# Side-chain replacements in a minibinder against a GCN5-related N-acetyltransferase

The target was a GCN5-related N-acetyltransferase from Methylocella.

Target sequence: MNKPIRRSDRQHTIKLPDGELFQLRYVRPDDGARLEEMFSHASPEDIHFRCLGAVHDFAGKMAEKFTSLDPETEAAIIATTLPESGPEEIFGIVHIAQEHADSETAEYDIMVRSDFKAHGLGYQLMTEILLCARRRGLKAVTGTISADNFKMLQMVAEHGFRSRRTEDNAVEVRVDFAELDARLEAELSGS

Starting binder sequence: MSSSSVKRLQKEGKSNFAIFQELQKLLKQLKKLRKSGNSKSNKKEIKKVKKEARELLDFLFSQF

A model of the two together, with the target as the first chain:
């Protein structure tokens, strides 16, 4: 793993299929207002799935959460507008969290702004957080997805996650990096 | 290090996701070609696509 300062300060630019440009970078402590603005666009459905029932000040609470992450067990990557085209605005975030510092797995969560429909931003964020997880030495990433969220289910499947339906209209998803790599090698060799 | 396939995608500004997506396309193509039979032209195409896919996979492995 490279030193955190080299990785945490690095921006890189991605181009979405429709031609829109974003920078991807790690969340910084000074992102609070930018995060609060992003989360103020959350749909009632996004809020409900993350909080049981109504919640006061969802945007403020989520902004505080992501500016106070434990660097030993958590990481978050955001997609922003390019700083040379004006003040940075956050359009998406992806997060992984280990239950404990010695855990071999992390759970992801991802949110793209509800009123923004750019195709492919979630795919870009997922790829980057999985690379982050691999660099941290994690063996797997997991998540829980509503069975009705077909776009999310497709996106994780395209990243090599396997899925298992559970009770209550939920799908548990998991990508094991050694298993995925072995699958890719087998497909390449024709075995 | 990287082959012409990786260098071409990097020249076009393609992201790590785009490189992974191209790898998946090549793997699907290999599966199709391997089911299509054993003609000499088919075997040549399999070798070409396999080489390109290997190059993309090795590049992605180098990212972590």
């Amino acid at each position: 793993m490279n030193k955190p300062i080299r990785r945490s300060d690095r921006q890189h630019t991605i181009k979405l299929p429709d031609g829109e440009l974003f920078q991807l970078r790690y969340v910084r402590p000074d992102d609070g207002a930018r995060l609060e603005e992003m989360f103020s666009h959350a749909s009632p459905e996004d809020i409900h799935f993350r909080c049981l029932g109504a919640v006061h000040d969802f945007a403020g609470k989520m902004a505080e959460k992501f500016t106070s992450l434990d660097p030993e067990t958590e990481a978050a990557i955001i997609a922003t507008t390019l700083p040379e085209s004006g003040p940075e605005e956050i359009f998406g975030i992806v997060h992984i969290a280990q239950e404990h510092a010695d855990s071999e797995t992390a759970e992801y969560d991802i949110m793209v702004r509800s009123d923004f429909k750019a195709h492919g931003l979630g795919y870009q964020l997922m790829t980057e957080i999985l690379l982050c997880a691999r660099r941290r030495g994690l063996k797997a990433v997991t998540g829980t997805i509503s069975a009705d969220n077909f776009k999310m289910l497709q996106m994780v499947a395209e990243h090599g996650f396997r899925s298992r339906r559970t009770e209550d209209n939920a799908v548990e998803v998991r990508v094991d990096f050694a298993e995925l790599d072995a699958r890719l090698e087998a497909e390449l060799s024709g075995s | 290090m990287s082959s012409s396939s990786v260098k071409r995608l990097q020249k076009e500004g393609k992201s790590n996701f785009a490189i992974f997506q191209e790898l998946q396309k090549l793997l699907k193509q290999l599966k199709k070609l391997r089911k299509s039979g054993n003609s000499k032209s088919n075997k040549k195409e399999i070798k070409k696509v396999k080489k390109e896919a290997r190059e993309l996979l090795d590049f992605l492995f180098s990212q972590f």

Binding was never measured; every structure and effect described here came from a predictive model.

(1) L27R+K50Y+F64E had a strongly negative predicted effect against the starting design, the first baseline. In binder helix 2, R27 formed a salt bridge with target E187 but left L188, which Y50 in helix 3 still touched. The binder's terminal F64 had rested against target L131, R134 and R135, whereas E64 found no lasting partner. Lost nonpolar contact may have outweighed the new charge pair.

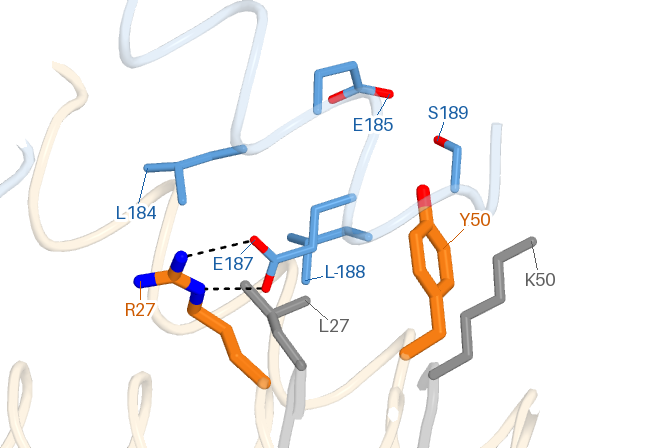
L27R and K50Y near target E187 and L188, with old side chains gray, new ones orange and target residues blue. Only one of the repeated predictions is pictured each time, with dashes for its possible hydrogen bonds; the discussion ignores those that don't recur across predictions.

(2) F17L+R54K+F61K was predicted to be very damaging. In binder helix 2, F17 had lain against target Y123, Q124, T127 and H159; leucine reached only Q124 and T127. In helix 3, the salt bridge to target E185 passed from position 54 to K61, which gave up the contact F61 had made with target D181.

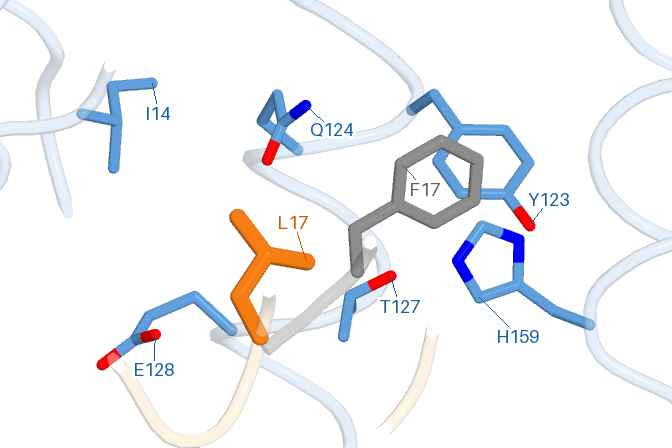
F17L beside target Y123, Q124, T127 and H159.

(3) F17M alone made the binder much less likely to bind, by the model. Methionine retained target Y123, Q124 and T127 but missed H159. A flexible nonpolar chain was apparently a poor substitute for a broad, rigid ring.

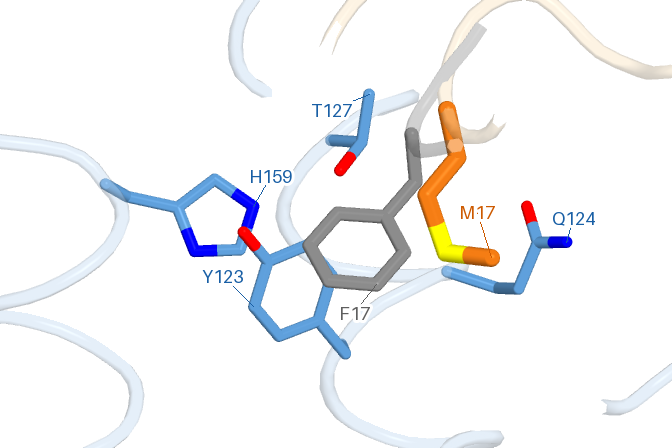
F17M with target Y123, Q124, T127 and H159.

(4) For N16Y+F17H+L57V, the predicted effect was strongly negative. The model could not place this mutant reliably, leaving its contacts unknown. The replacements removed the binder amide that had hydrogen-bonded to target E128, made the ring at 17 smaller and more polar, and shortened a helix 3 side chain that had met target L184 and E185.

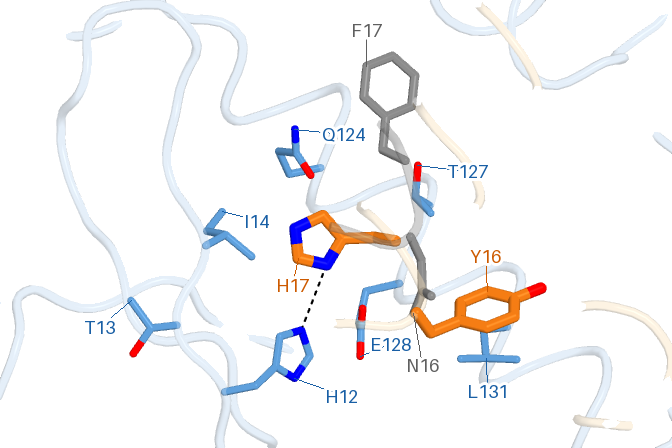
F17H and N16Y near target Q124, T127, E128 and L131.

(5) F17M+K50R was predicted to be highly damaging. Binder M17 again fell short of target H159, while R50 touched target L188 as lysine had. Binder Q21 gained contact with target Y123, but this evidently did not compensate for the missing ring.

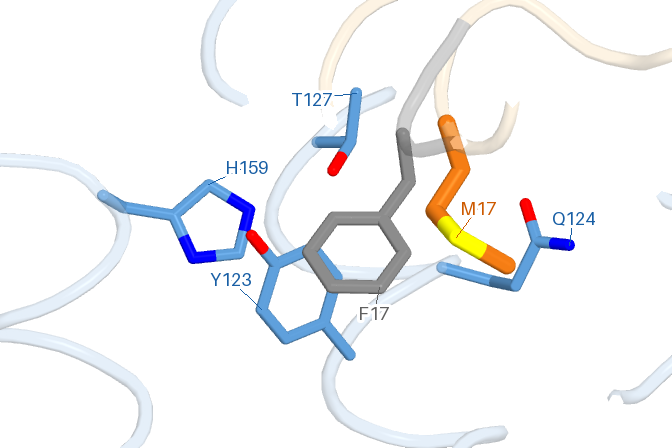
F17M among target Y123, Q124, T127 and H159.

(6) F64I was predicted to be advantageous and became the baseline. At the binder's C-terminus, isoleucine stayed against target R134 and R135 but let go of L131, and binder L57 loosened from target L184. These losses did not explain the gain, though it showed that position 64 needed no aromatic ring.

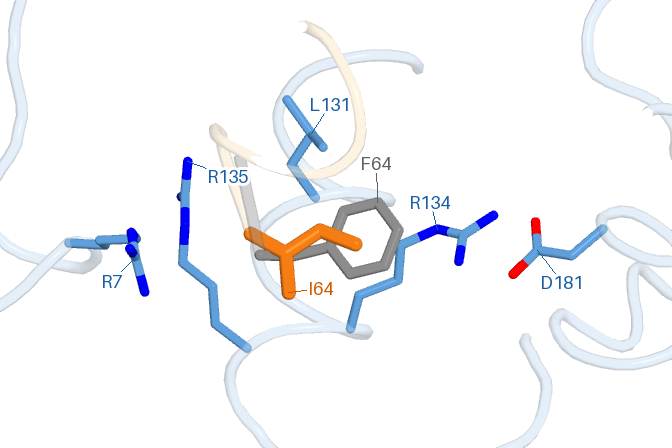
F64I near target L131, R134 and R135.

(7) With F17R, the model judged binding far less likely and found no dependable placement. A charged, flexible side chain was probably ill suited to the site that phenylalanine had filled between target Y123, T127 and H159.

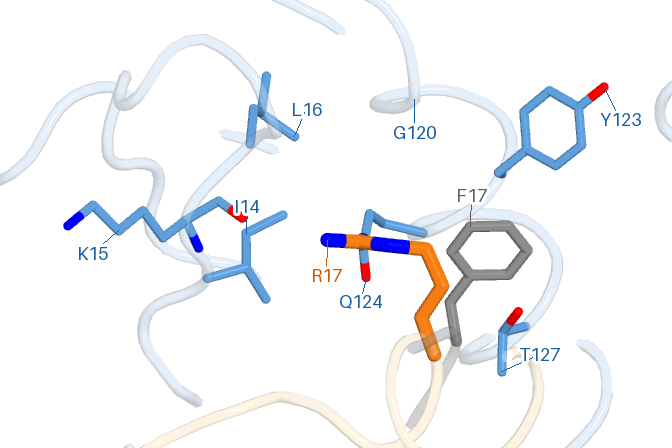
F17R laid onto the earlier design's pose, near target Y123, Q124 and T127.

(8) F17E+R34S had a large negative predicted effect, and its position on the target was uncertain. Besides putting a charge in place of the binder's ring, it removed the helix 2 arginine that had hydrogen-bonded to the target backbone at E187, L188 and S189. Serine was probably too short to do the same, but the two effects could not be separated.

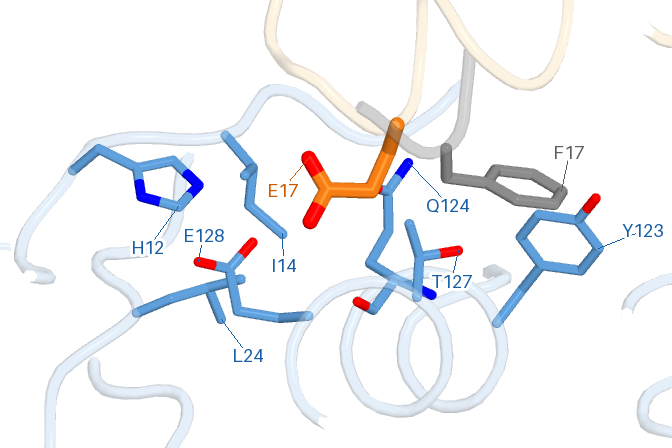
F17E near target Y123, Q124, T127 and E128.

(9) L27I was predicted to be damaging. Isoleucine touched target E187 and L188 just as leucine had, and binder K31 gained a salt bridge to E187. However, binder R34 lost contact with target G190, and binder K50 with target L188. Branching nearer the backbone may have disturbed the fit around the target's last helix.

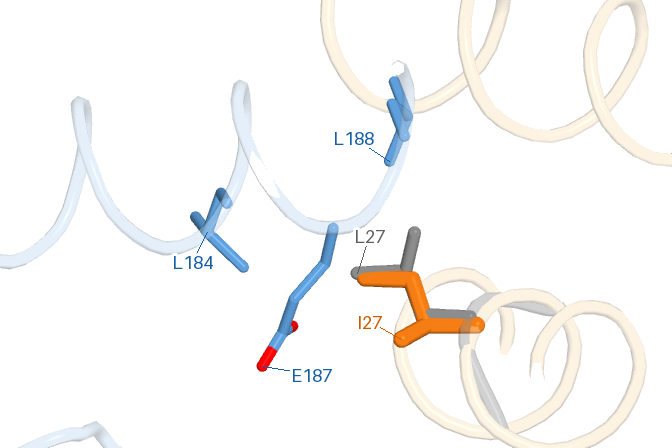
L27I against target L184, E187 and L188.

(10) By the model, L57R+S62R+Q63Y, all in binder helix 3, was much less likely to bind. R57 formed a salt bridge with target E185, but neither R62 nor Y63 held onto the target. Gone were the contact of Q63 with target L131 and its backbone hydrogen bond to R135, while binder F61 moved from target D181 to L131 and R134. The helix end seemed to have settled less favorably.

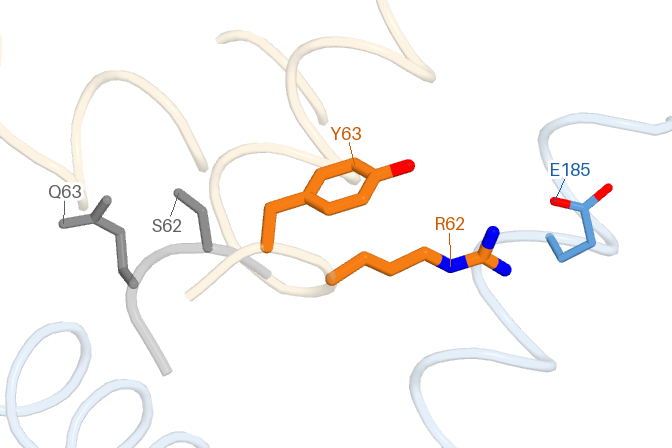
Q63Y and S62R with target E185, the old binder laid onto the new pose.

(11) The predicted effect of S15T+K50R+F61Y was positive, and this mutant became the baseline. In the binder loop before helix 2, T15 kept serine's contact with target I14 and hydrogen bond to Q124, and nestled further against Q124. Y61 stayed on target D181 and added a hydrogen bond to E185. Binder R50 remained on target L188, and binder L57 regained L184. The added methyl and hydroxyl plausibly extended existing contacts, though no replacement could be credited alone.

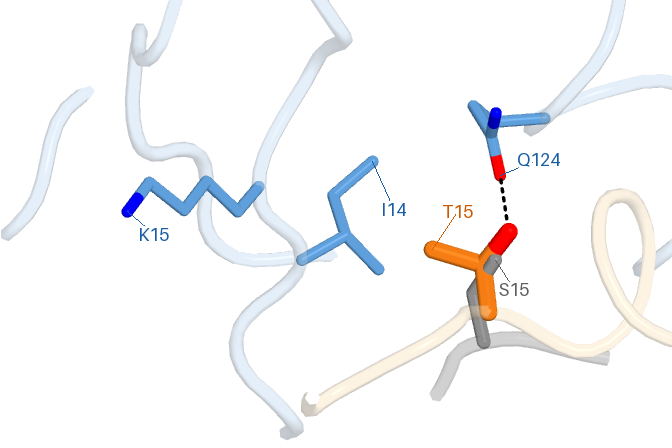
S15T beside target I14, K15 and Q124.

(12) N16M+L60M had a negative predicted effect. At the start of binder helix 2, M16 still met target L131 but could not reproduce asparagine's hydrogen bond to E128. In helix 3, L60 had only grazed L131, and M60 made no persistent contact; binder Q63 also left L131. The missing hydrogen bond was one possible cause.

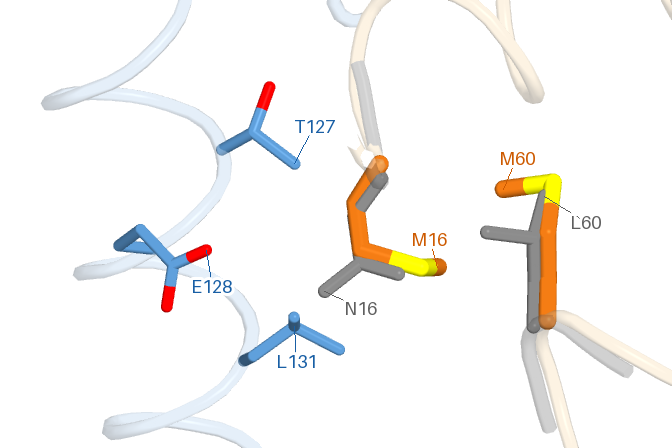
N16M and L60M near target T127, E128 and L131.

(13) A53V+Y61F was predicted to be severely damaging, with no trustworthy placement. In binder helix 3, Y61F removed the hydroxyl that had bonded to target E185, and A53V added bulk where alanine had just brushed target L188. Since earlier baselines had accommodated F61, crowding by valine was a reasonable but untested explanation.

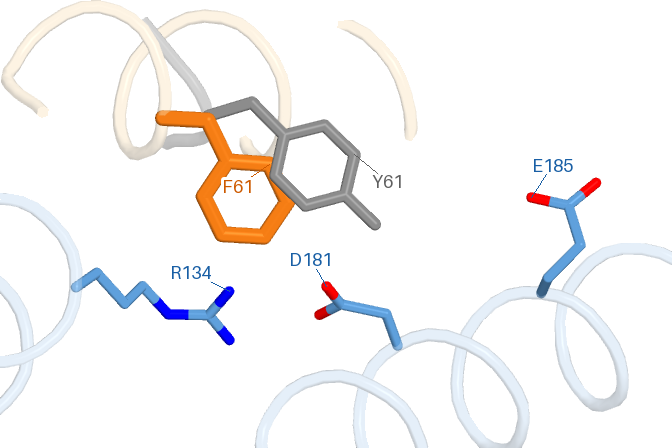
Y61F near target R134, D181 and E185.

(14) F17M, now on the updated baseline, had a strongly negative predicted effect. Contact with target H159 disappeared once more, and binder Y61 switched its hydrogen bond from target E185 to D181. The improvements elsewhere had apparently not eased the need for phenylalanine.

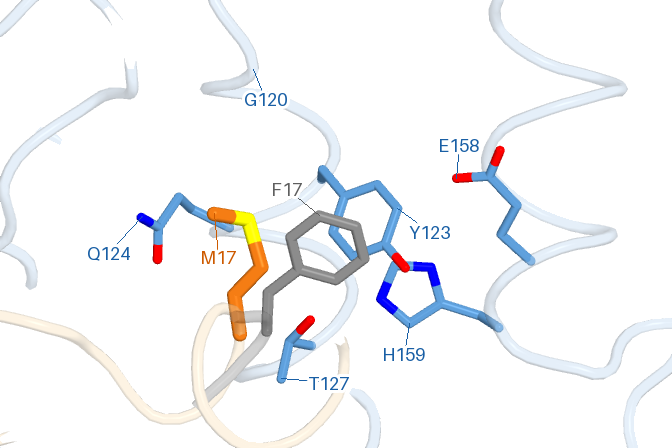
F17M near target Y123, Q124, T127 and H159.

(15) The model rated F17L+F20Y+L27M, all in binder helix 2, far less likely to bind. Y20 kept phenylalanine's contact with target H159 and added a hydrogen bond to the E158 backbone, while M27 traded target E187 for L184. Binder L17 lost target T127 and H159. Earlier mutants made position 17 the likeliest cause, which could have masked any benefit from Y20.

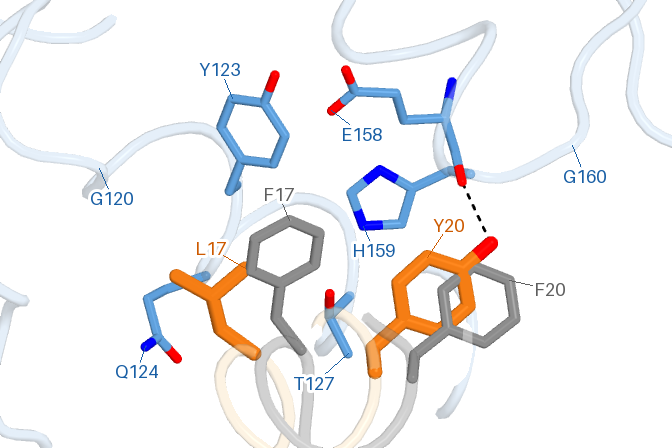
F17L and F20Y near target Y123, Q124, E158 and H159.

(16) L27Y+L60I was predicted to be damaging. Binder Y27 kept target E187 and L188 and also reached L184, hydrogen-bonding to its backbone. Binder I60 skimmed target L131 as leucine had. The contacts offered no explanation for the decline.

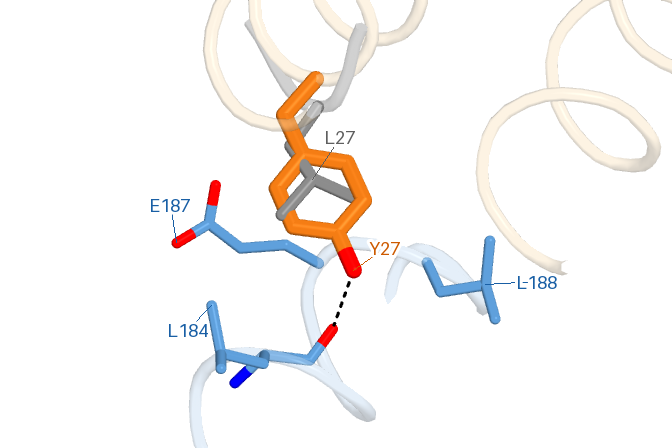
L27Y against target L184, E187 and L188.

(17) Q10L+F20W was predicted to be advantageous and was carried forward. Binder W20 left target H159 for L180 and L184 and hydrogen-bonded to the E158 backbone, while binder Q24 lost its own bond there. In helix 1, where Q10 had made no lasting contact, L10 grazed target R7, and binder K14 and N16 gained hydrogen bonds to that arginine. Binder Y61 switched its bond from target E185 to D181, and binder R54 left L188. Tryptophan's large nonpolar face and NH donor plausibly suited a site of leucines and exposed backbone, but neither replacement was tested alone.

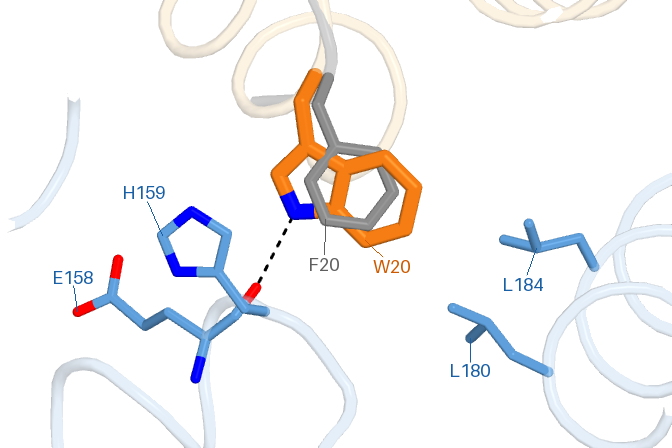
F20W with target E158, H159, L180 and L184.

The best design overall was mutant 17, carrying Q10L+S15T+F20W+K50R+F61Y+F64I. It had a confidently modelled interface and was predicted to be far more likely to bind than the starting design.

Final binder sequence: MSSSSVKRLLKEGKTNFAIWQELQKLLKQLKKLRKSGNSKSNKKEIKKVRKEARELLDFLYSQI

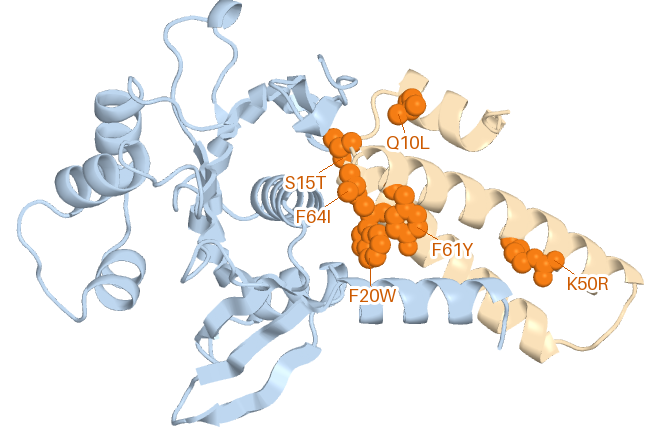
The final complex, with the target pale blue, the binder pale orange and side chains that differ from the start as orange spheres.

The predictions favored, above all, phenylalanine at binder position 17, against target Y123, T127 and H159. Beside it, they favored small hydrogen-bonding residues, T15 for target Q124 and N16 for target E128 and R7, and a large ring with a donor, W20, for target E158, L180 and L184. Along the target's last helix, the preferred binder offered leucines at 27 and 57, R50 against L188, R34 for the backbone, R54 for E185 and Y61 for D181. Its tail placed Q63 against target L131 and a nonpolar I64 against target R134. Several of these preferences rested only on combined replacements.

The clearest things to avoid were flexible or charged substitutes for binder F17 and isoleucine at 27. Extra bulk at 53 and a charge at 64 were suspect on weaker evidence. New salt bridges to target E185 or E187 did not rescue mutants that lost established contacts.